Designing a nanobody against an Actinomycetes HIT domain protein

The target is a HIT domain-containing protein from Actinomycetes, possibly just one domain of it. Its site is a strand and a neighboring helical face.

Target: MNPGHLLVIPRAHVADVGTDPVVSAAAMTRAAELAADLPAANVITSKGSAATQTVFHLHIHVVPRADGDGLPLPWTPQHNARTRTPMGDQQ

Starting nanobody: QVQLQESGGGTVQPGGSLKLSCSAAPERNYTLNLMGWFRQAPGQEREFVAGINMRGGSPYYADSVKGRFTISRDNAMNAVYLQMNSVKAEDTAVYYCAAFVFRQESRVYIVDIYWGQGTQVTVSS

Backbone model:
Amino acid sequence: MNPGHLLVIPRAHVADVGTDPVVSAAAMTRAAELAADLPAANVITSKGSAATQTVFHLHIHVVPRADGDGLPLPWTPQHNARTRTPMGDQQ
Amino acid sequence: QVQLQESGGGTVQPGGSLKLSCSAAPERNYTLNLMGWFRQAPGQEREFVAGINMRGGSPYYADSVKGRFTISRDNAMNAVYLQMNSVKAEDTAVYYCAAFVFRQESRVYIVDIYWGQGTQVTVSS
């Protein structure tokens, strides 16, 4: 787990964000409250191994952001196809 | 742990009114964050009806009940209420109270959901 980001998980076992929308909505509500306290953040959840999911229990990451912090996103112009590899060990 | 107790279910005519109550008995270290109502008719999935943040803010409603149902809270009693007005046949269901508890263990935030046993509402002539 990367330093500085927060993790929201349900106690009820659901594999991913698509498994039980009620559980996902509850978890996202908490993530939104955490993000509201941050000047900049990404809220990220991964479903499936192609999206780097390695633990099949819903994880919602609240990732604080700052200028120049280097996190590649699908629309950032710099990086190649290896984006998100550093985030893949979150479980 | 949170124990939930629903009451107020029963039979009501179309166009009538009914008020459901749910009281919560959280253990000493549990703070209720969200409470709400869900319903399930035979052969259907459980669906959201109404919810409320116990710390404040506007209630939330499913489109099917907007303008007819009102959710309210009593923080002193750890309770929520569902005022059902202008009821329709499609409102017939078992109504479940739910409580959402947000906990923190270091930098991990855990979301728990507790359910009541349900109370039957039947809309019939």
């Amino acid at each position: 787990m990367n330093p500085g980001h927060l993790l929201v998980i349900p106690r009820a076992h659901v594999a991913d964000v698509g498994t039980d929308p009620v559980v996902s909505a509850a978890a996202m509500t908490r993530a939104a409250e955490l993000a509201a306290d941050l000047p900049a953040a990404n809220v990220i959840t991964s479903k499936g191994s192609a999206a780097t999911q390695t633990v099949f229990h819903l994880h919602i990451h609240v990732v604080p952001r700052a200028d120049g912090d280097g996190l590649p996103l699908p629309w950032t112009p710099q990086h190649n196809a290896r984006t998100r590899t550093p985030m893949g060990d979150q479980q | 742990q949170v124990q939930l107790q629903e009451s107020g279910g029963g039979t009501v005519q179309p166009g009538g009114s009914l008020k459901l109550s749910c009281s919560a008995a959280p253990e000493r270290n549990y703070t209720l964050n969200l409470m709400g109502w869900f319903r399930q008719a035979p052969g259907q999935e459980r669906e959201f009806v109404a919810g409320i943040n116990m710390r404040g803010g506007s209630p939330y409603y499913a489109d099917s009940v907007k303008g007819r149902f009102t959710i309210s809270r009593d923080n002193a009693m750890n309770a929520v209420y569902l005022q059902m007005n202008s009821v329709k046949a499609e409102d017939t269901a078992v109504y479940y109270c739910a409580a959402f508890v947000f906990r923190q263990e270091s930098r991990v935030y855990i979301v728990d959901i507790y359910w009541g046993q349900g109370t039957q509402v039947t809309v019939s002539s």

Numbering runs sequentially along each chain. The target's strand spans L6 to P10 and leads into R11, while the helical face runs from V22 to L34. The binder's CDR3 pairs with the strand, backbone to backbone. All structures and binding effects here, however plausible, are computed rather than measured.

Each round mutates the baseline, the best design so far. Mutations are always the binder's, and the residues they contact are the target's.

The first round is Y109R, in CDR3. Y109 packs on the target's L6, V8, R30 and L34, with backbone hydrogen bonds to L7 and I9. Were the binder to take on Y109R, the predicted result would be a loss of binding. Arginine keeps the backbone bonds but sits near the target's R30, so repulsion is the likely cost.

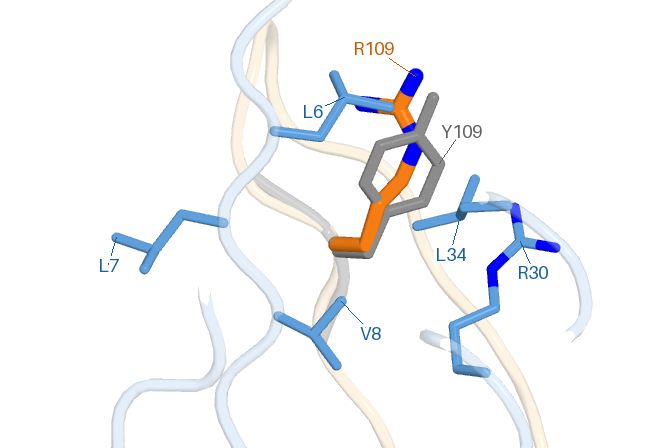
Y109R near the target's V8, R30 and L34, with the old side chain gray, the new one orange and target residues blue. Dashes in these pictures mark polar contacts in a single prediction; a bond that most other predictions lack is treated as absent in the text.

Next comes I110L+V111W. I110 packs on I9 and R11, while V111 bonds to their backbone and touches A26, A27 and R30. For this variant, the modelled interface binds far worse. No reliable pose emerges. Tryptophan may be too bulky between strand and helix, though the mutations cannot be separated.

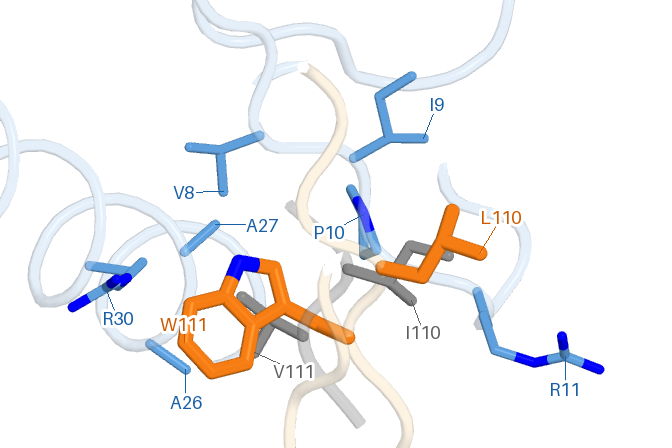
I110L+V111W with the target's I9, R11, A26 and A27.

L34V+Y109F shortens a CDR1 leucine resting on T29 and removes the hydroxyl from the tyrosine beside R30. The pair is expected to leave binding about as is. F109 keeps the tyrosine's contacts and V34 only grazes T29, suggesting that neither the hydroxyl nor that packing matters much.

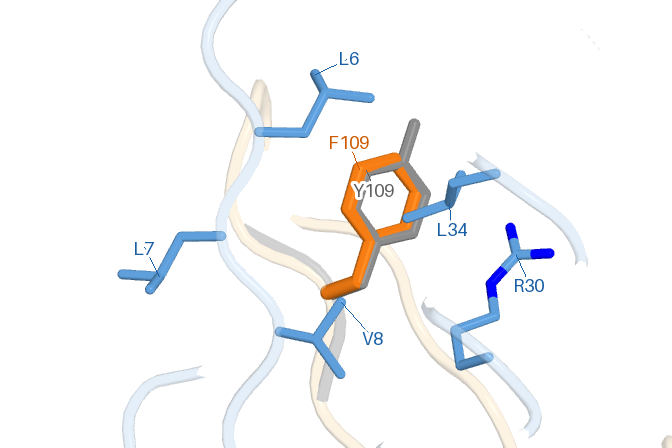
Y109F with the target's L6, V8, R30 and L34.

L34S+V111D changes the same T29 contact and the valine facing A26 and A27. A first computed look says it hurts binding badly. The binder finds no settled placement, perhaps because aspartate's charge is costly to bury against alanines.

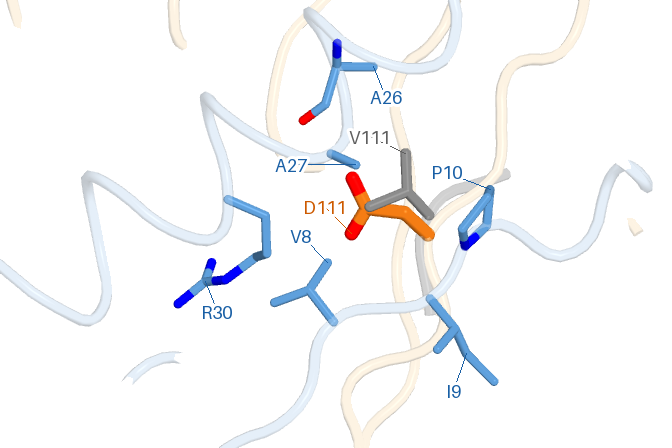
V111D with the target's I9, A26, A27 and R30.

L34K alone replaces the leucine on T29. With it, the predicted result is essentially no change in binding. Lysine forms a salt bridge with E33, while the binder's F102 loses T29 and E33, so gain and loss may cancel.

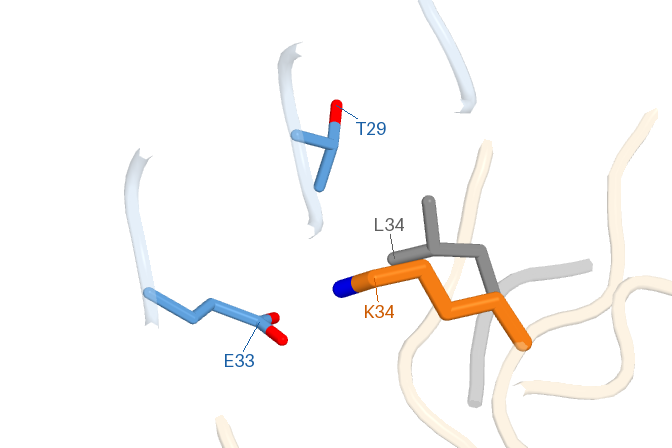
L34K with the target's T29 and E33.

R107G+Y109V+I110E alters three strand-pairing CDR3 residues: R107 bonds to L7's backbone, Y109 reaches V8 and R30, and I110 covers I9 and R11. The variant is predicted to bind worse. Its pose is uncertain, though flexible glycine and lost packing could both loosen the pairing.

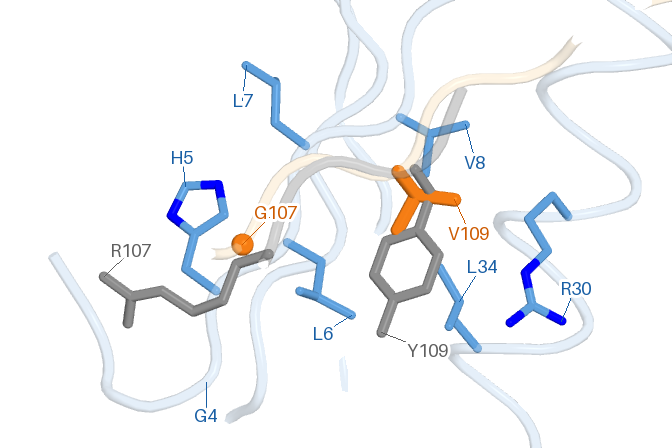
R107G+Y109V with the target's L6, L7, V8 and R30.

V111T+D112L changes the valine between strand and helix and the aspartate salt-bridged to R11. It is expected to weaken binding greatly. No dependable pose results. Leucine cannot make that salt bridge, a plausible cause, but threonine may contribute.

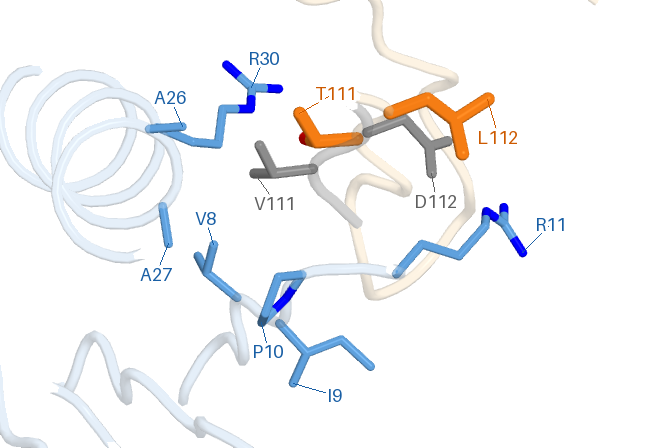
V111T+D112L laid onto the baseline's pose, with the target's I9, R11 and A27.

In N53Y+F100Q, CDR2's N53 only brushes E33, and CDR3's F100 packs on A26. At a glance, the prediction is much weaker binding. With no trustworthy pose, losing the ring over A26 and adding bulk near E33 are both suspects.

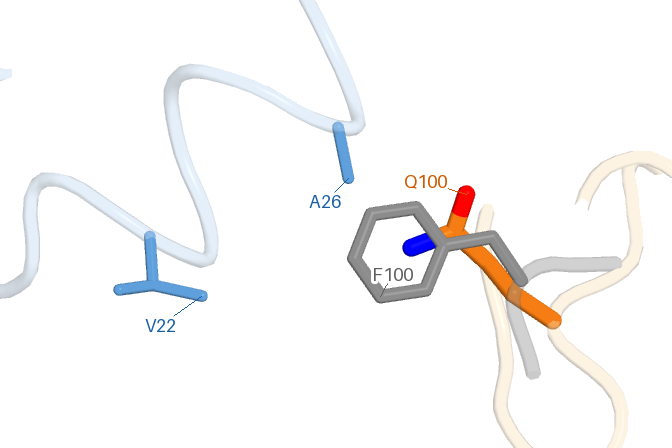
F100Q with the target's V22 and A26.

F100Y+Y109E+V111F changes residues resting on A26, on V8 and R30, and on A26 and A27, respectively. Were the binder to adopt it, the computed result would be weaker binding. The pose is unresolved. Phenylalanine at 111 might crowd the helix, but nothing isolates it.

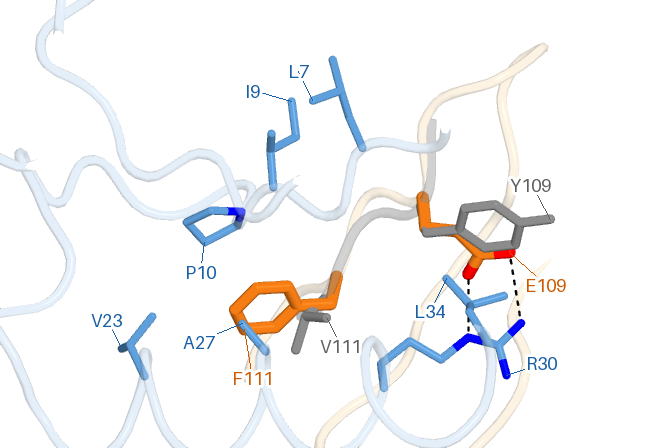
Y109E+V111F with the target's I9, A27, R30 and L34.

V108L+I110Y+V111P alters V108, which packs on L7 and I9, along with I110 and V111, which both meet I9 and R11. For this variant, modelled binding is far worse. No convincing pose appears. Proline has no backbone NH to donate, so it probably breaks the strand pairing.

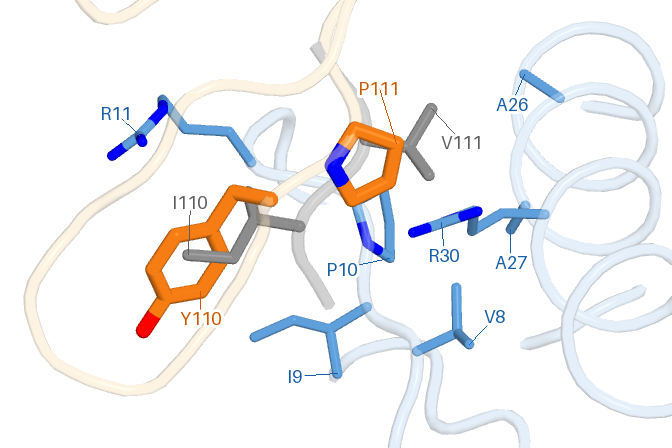
I110Y+V111P laid onto the baseline's pose, with the target's I9, P10 and R11.

L34N+V108K+I110E puts polar side chains where the binder touches T29, L7, I9 and R11. It is expected to weaken binding. N34 hardly reaches T29, K108 keeps only I9, and E110 keeps only R11, without a salt bridge. Thinner hydrophobic cover on the strand may outweigh new hydrogen bonds from CDR1.

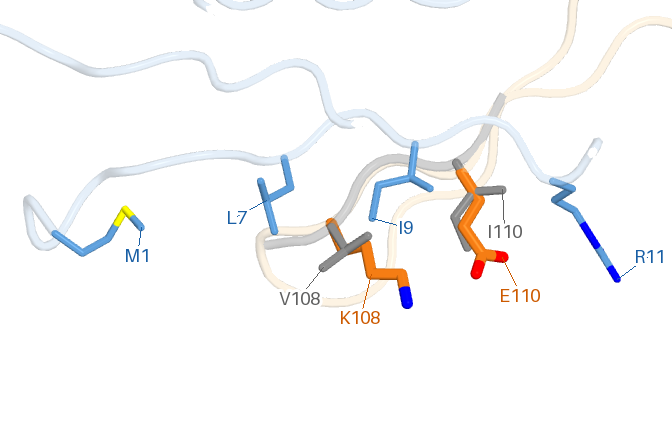
V108K+I110E with the target's L7, I9 and R11.

F100Y+F102D changes two CDR3 rings, the first on A26 and the second on T29, R30 and E33. On a quick reading of the prediction, it seems binding-neutral. Y100 still covers A26, and D102 forms a salt bridge with R30 that may repay the lost packing.

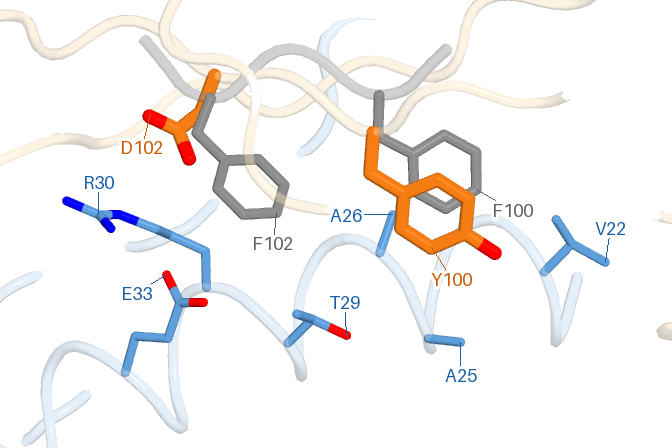
F100Y+F102D with the target's A26, T29, R30 and E33.

Q104R+Y109E changes a CDR3 glutamine with no steady contact and the tyrosine lying across L6, V8, R30 and L34. Adopting it would give a predicted improvement in binding, and it becomes the baseline. E109 keeps the backbone bonds and forms a salt bridge with R30, while R104 packs on L6 despite lying near R30's like charge. Charge pairing would fit the loss with Y109R, but neither mutation is isolated, and Y109E fared worse with other partners.

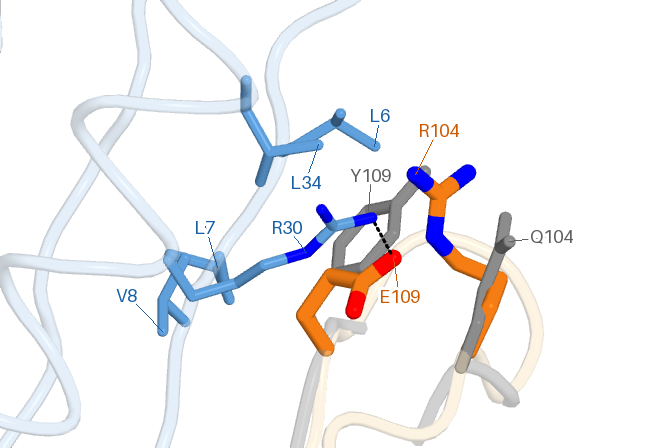
Q104R+Y109E with the target's L6, V8, R30 and L34.

N53V replaces an asparagine that, in this baseline, hydrogen-bonds to E33. The variant's interface is computed to bind better, and N53V is carried forward. Valine scarcely meets E33, but the binder's N33 takes over the hydrogen bond and its R55 no longer sits close to R30. The benefit is probably indirect.

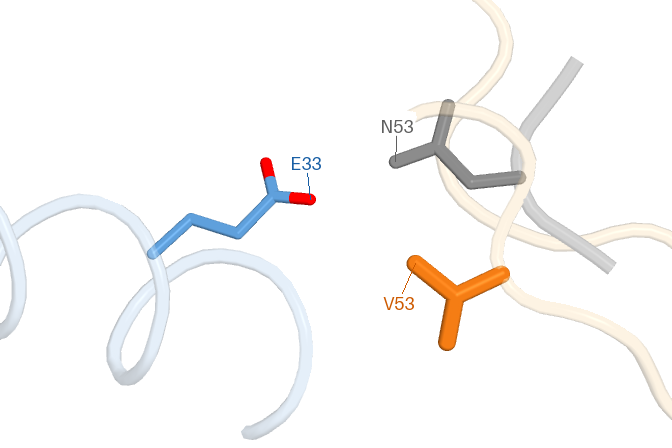
N53V with the target's E33.

R104I+R107W+V108M replaces residues that pack on L6, bond to the backbone of H5 and L7, and pack on L7 and I9, respectively. It is expected to weaken binding sharply. The binder docks differently, with I104 and W107 at R11 and M108 against V8, P10 and the helix. The original strand register appears lost.

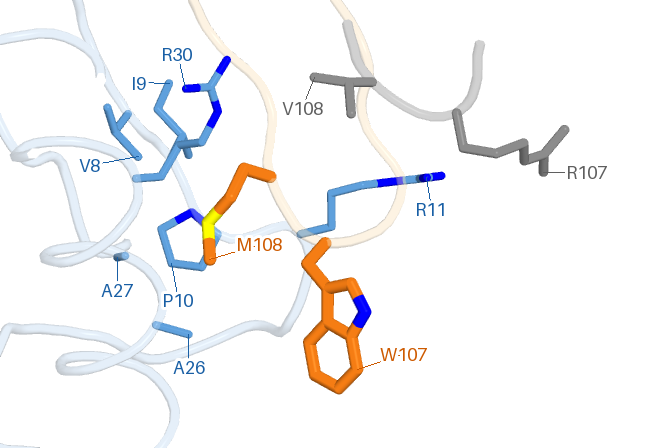
R107W+V108M with the old binder laid onto the new pose, near the target's V8, P10, R11 and R30.

F100W+I110M changes the ring now on V22 and A26 and the isoleucine on R11. A brief look at the model suggests it hurts binding greatly. M110 gains I9, but W100 loses V22, and the binder's V111 loses P10 and R30. The larger ring may displace the loop, though the contacts hardly explain so large a drop.

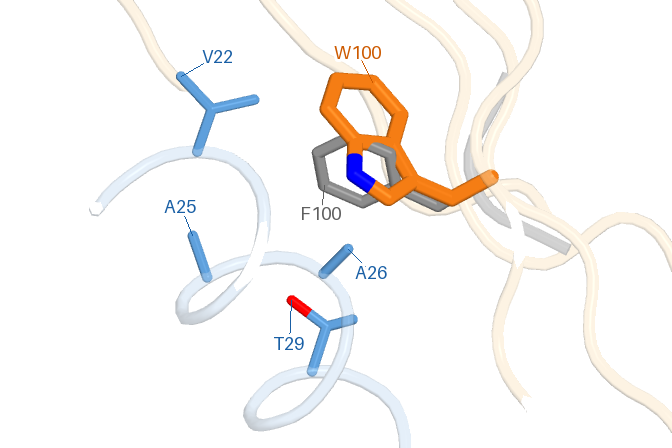
F100W with the target's V22, A26 and T29.

In N33V+I110Y+V111Q, CDR1's N33 touches T29 and bonds to E33, I110 rests on R11, and V111 pairs with the strand while touching P10, A27 and R30. Were the binder to take these on, predicted binding would improve, so all are kept. V33 packs on T29 and R30, and Y110 covers I9 and R11. Q111 keeps the backbone bonds and P10 but leaves the helix. Broader packing elsewhere may compensate, though no single mutation can be credited.

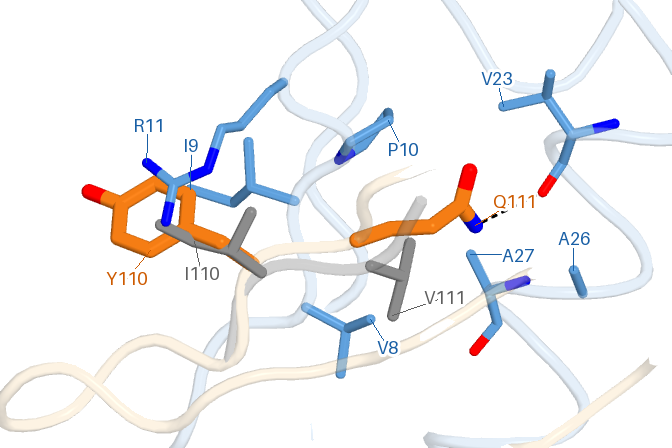
I110Y+V111Q with the target's I9, P10, R11 and A27.

The best design overall carries N33V+N53V+Q104R+Y109E+I110Y+V111Q. It has a confidently modelled interface and is predicted to bind far better than the start.

Final nanobody: QVQLQESGGGTVQPGGSLKLSCSAAPERNYTLVLMGWFRQAPGQEREFVAGIVMRGGSPYYADSVKGRFTISRDNAMNAVYLQMNSVKAEDTAVYYCAAFVFRRESRVEYQDIYWGQGTQVTVSS

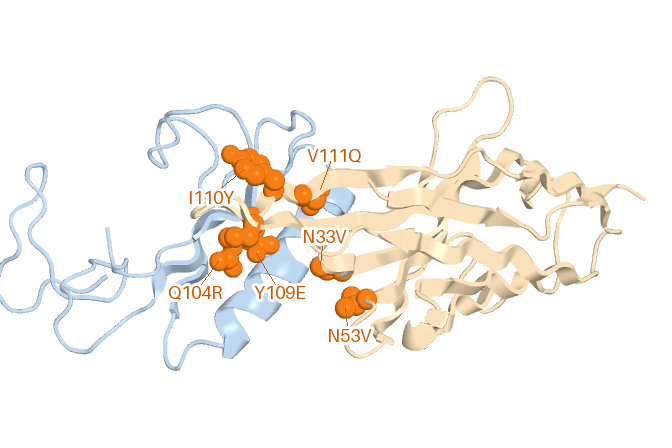
The final complex, with the target pale blue, the binder pale orange and side chains that differ from the start as orange spheres.

Against this target, the predictions favor a CDR3 that pairs through binder positions 107, 109 and 111 with the backbone of L7, I9 and R11. They favor valine at 108 and a large nonpolar or aromatic side chain at 110 over the strand, and acids at 109 and 112 facing R30 and R11. In the final model, the binder's E105 also pairs with R11.

On the helix, they favor phenylalanine or tyrosine at 100 over A26, and valines at 33 and 53 near T29. The ring at 102 ends up against V8, A26, A27 and R30, although aspartate was tolerated there earlier. Binder position 34 appears forgiving.

The predictions argue against arginine at 109 and, less certainly because these came with other mutations, against glycine at 107, charges at 108 and 110, glutamine or tryptophan at 100, and losing the acid at 112. Position 111 calls for the most care: valine and glutamine appear in favored designs, while every variant with an aromatic ring, proline, aspartate or threonine there is predicted to bind worse.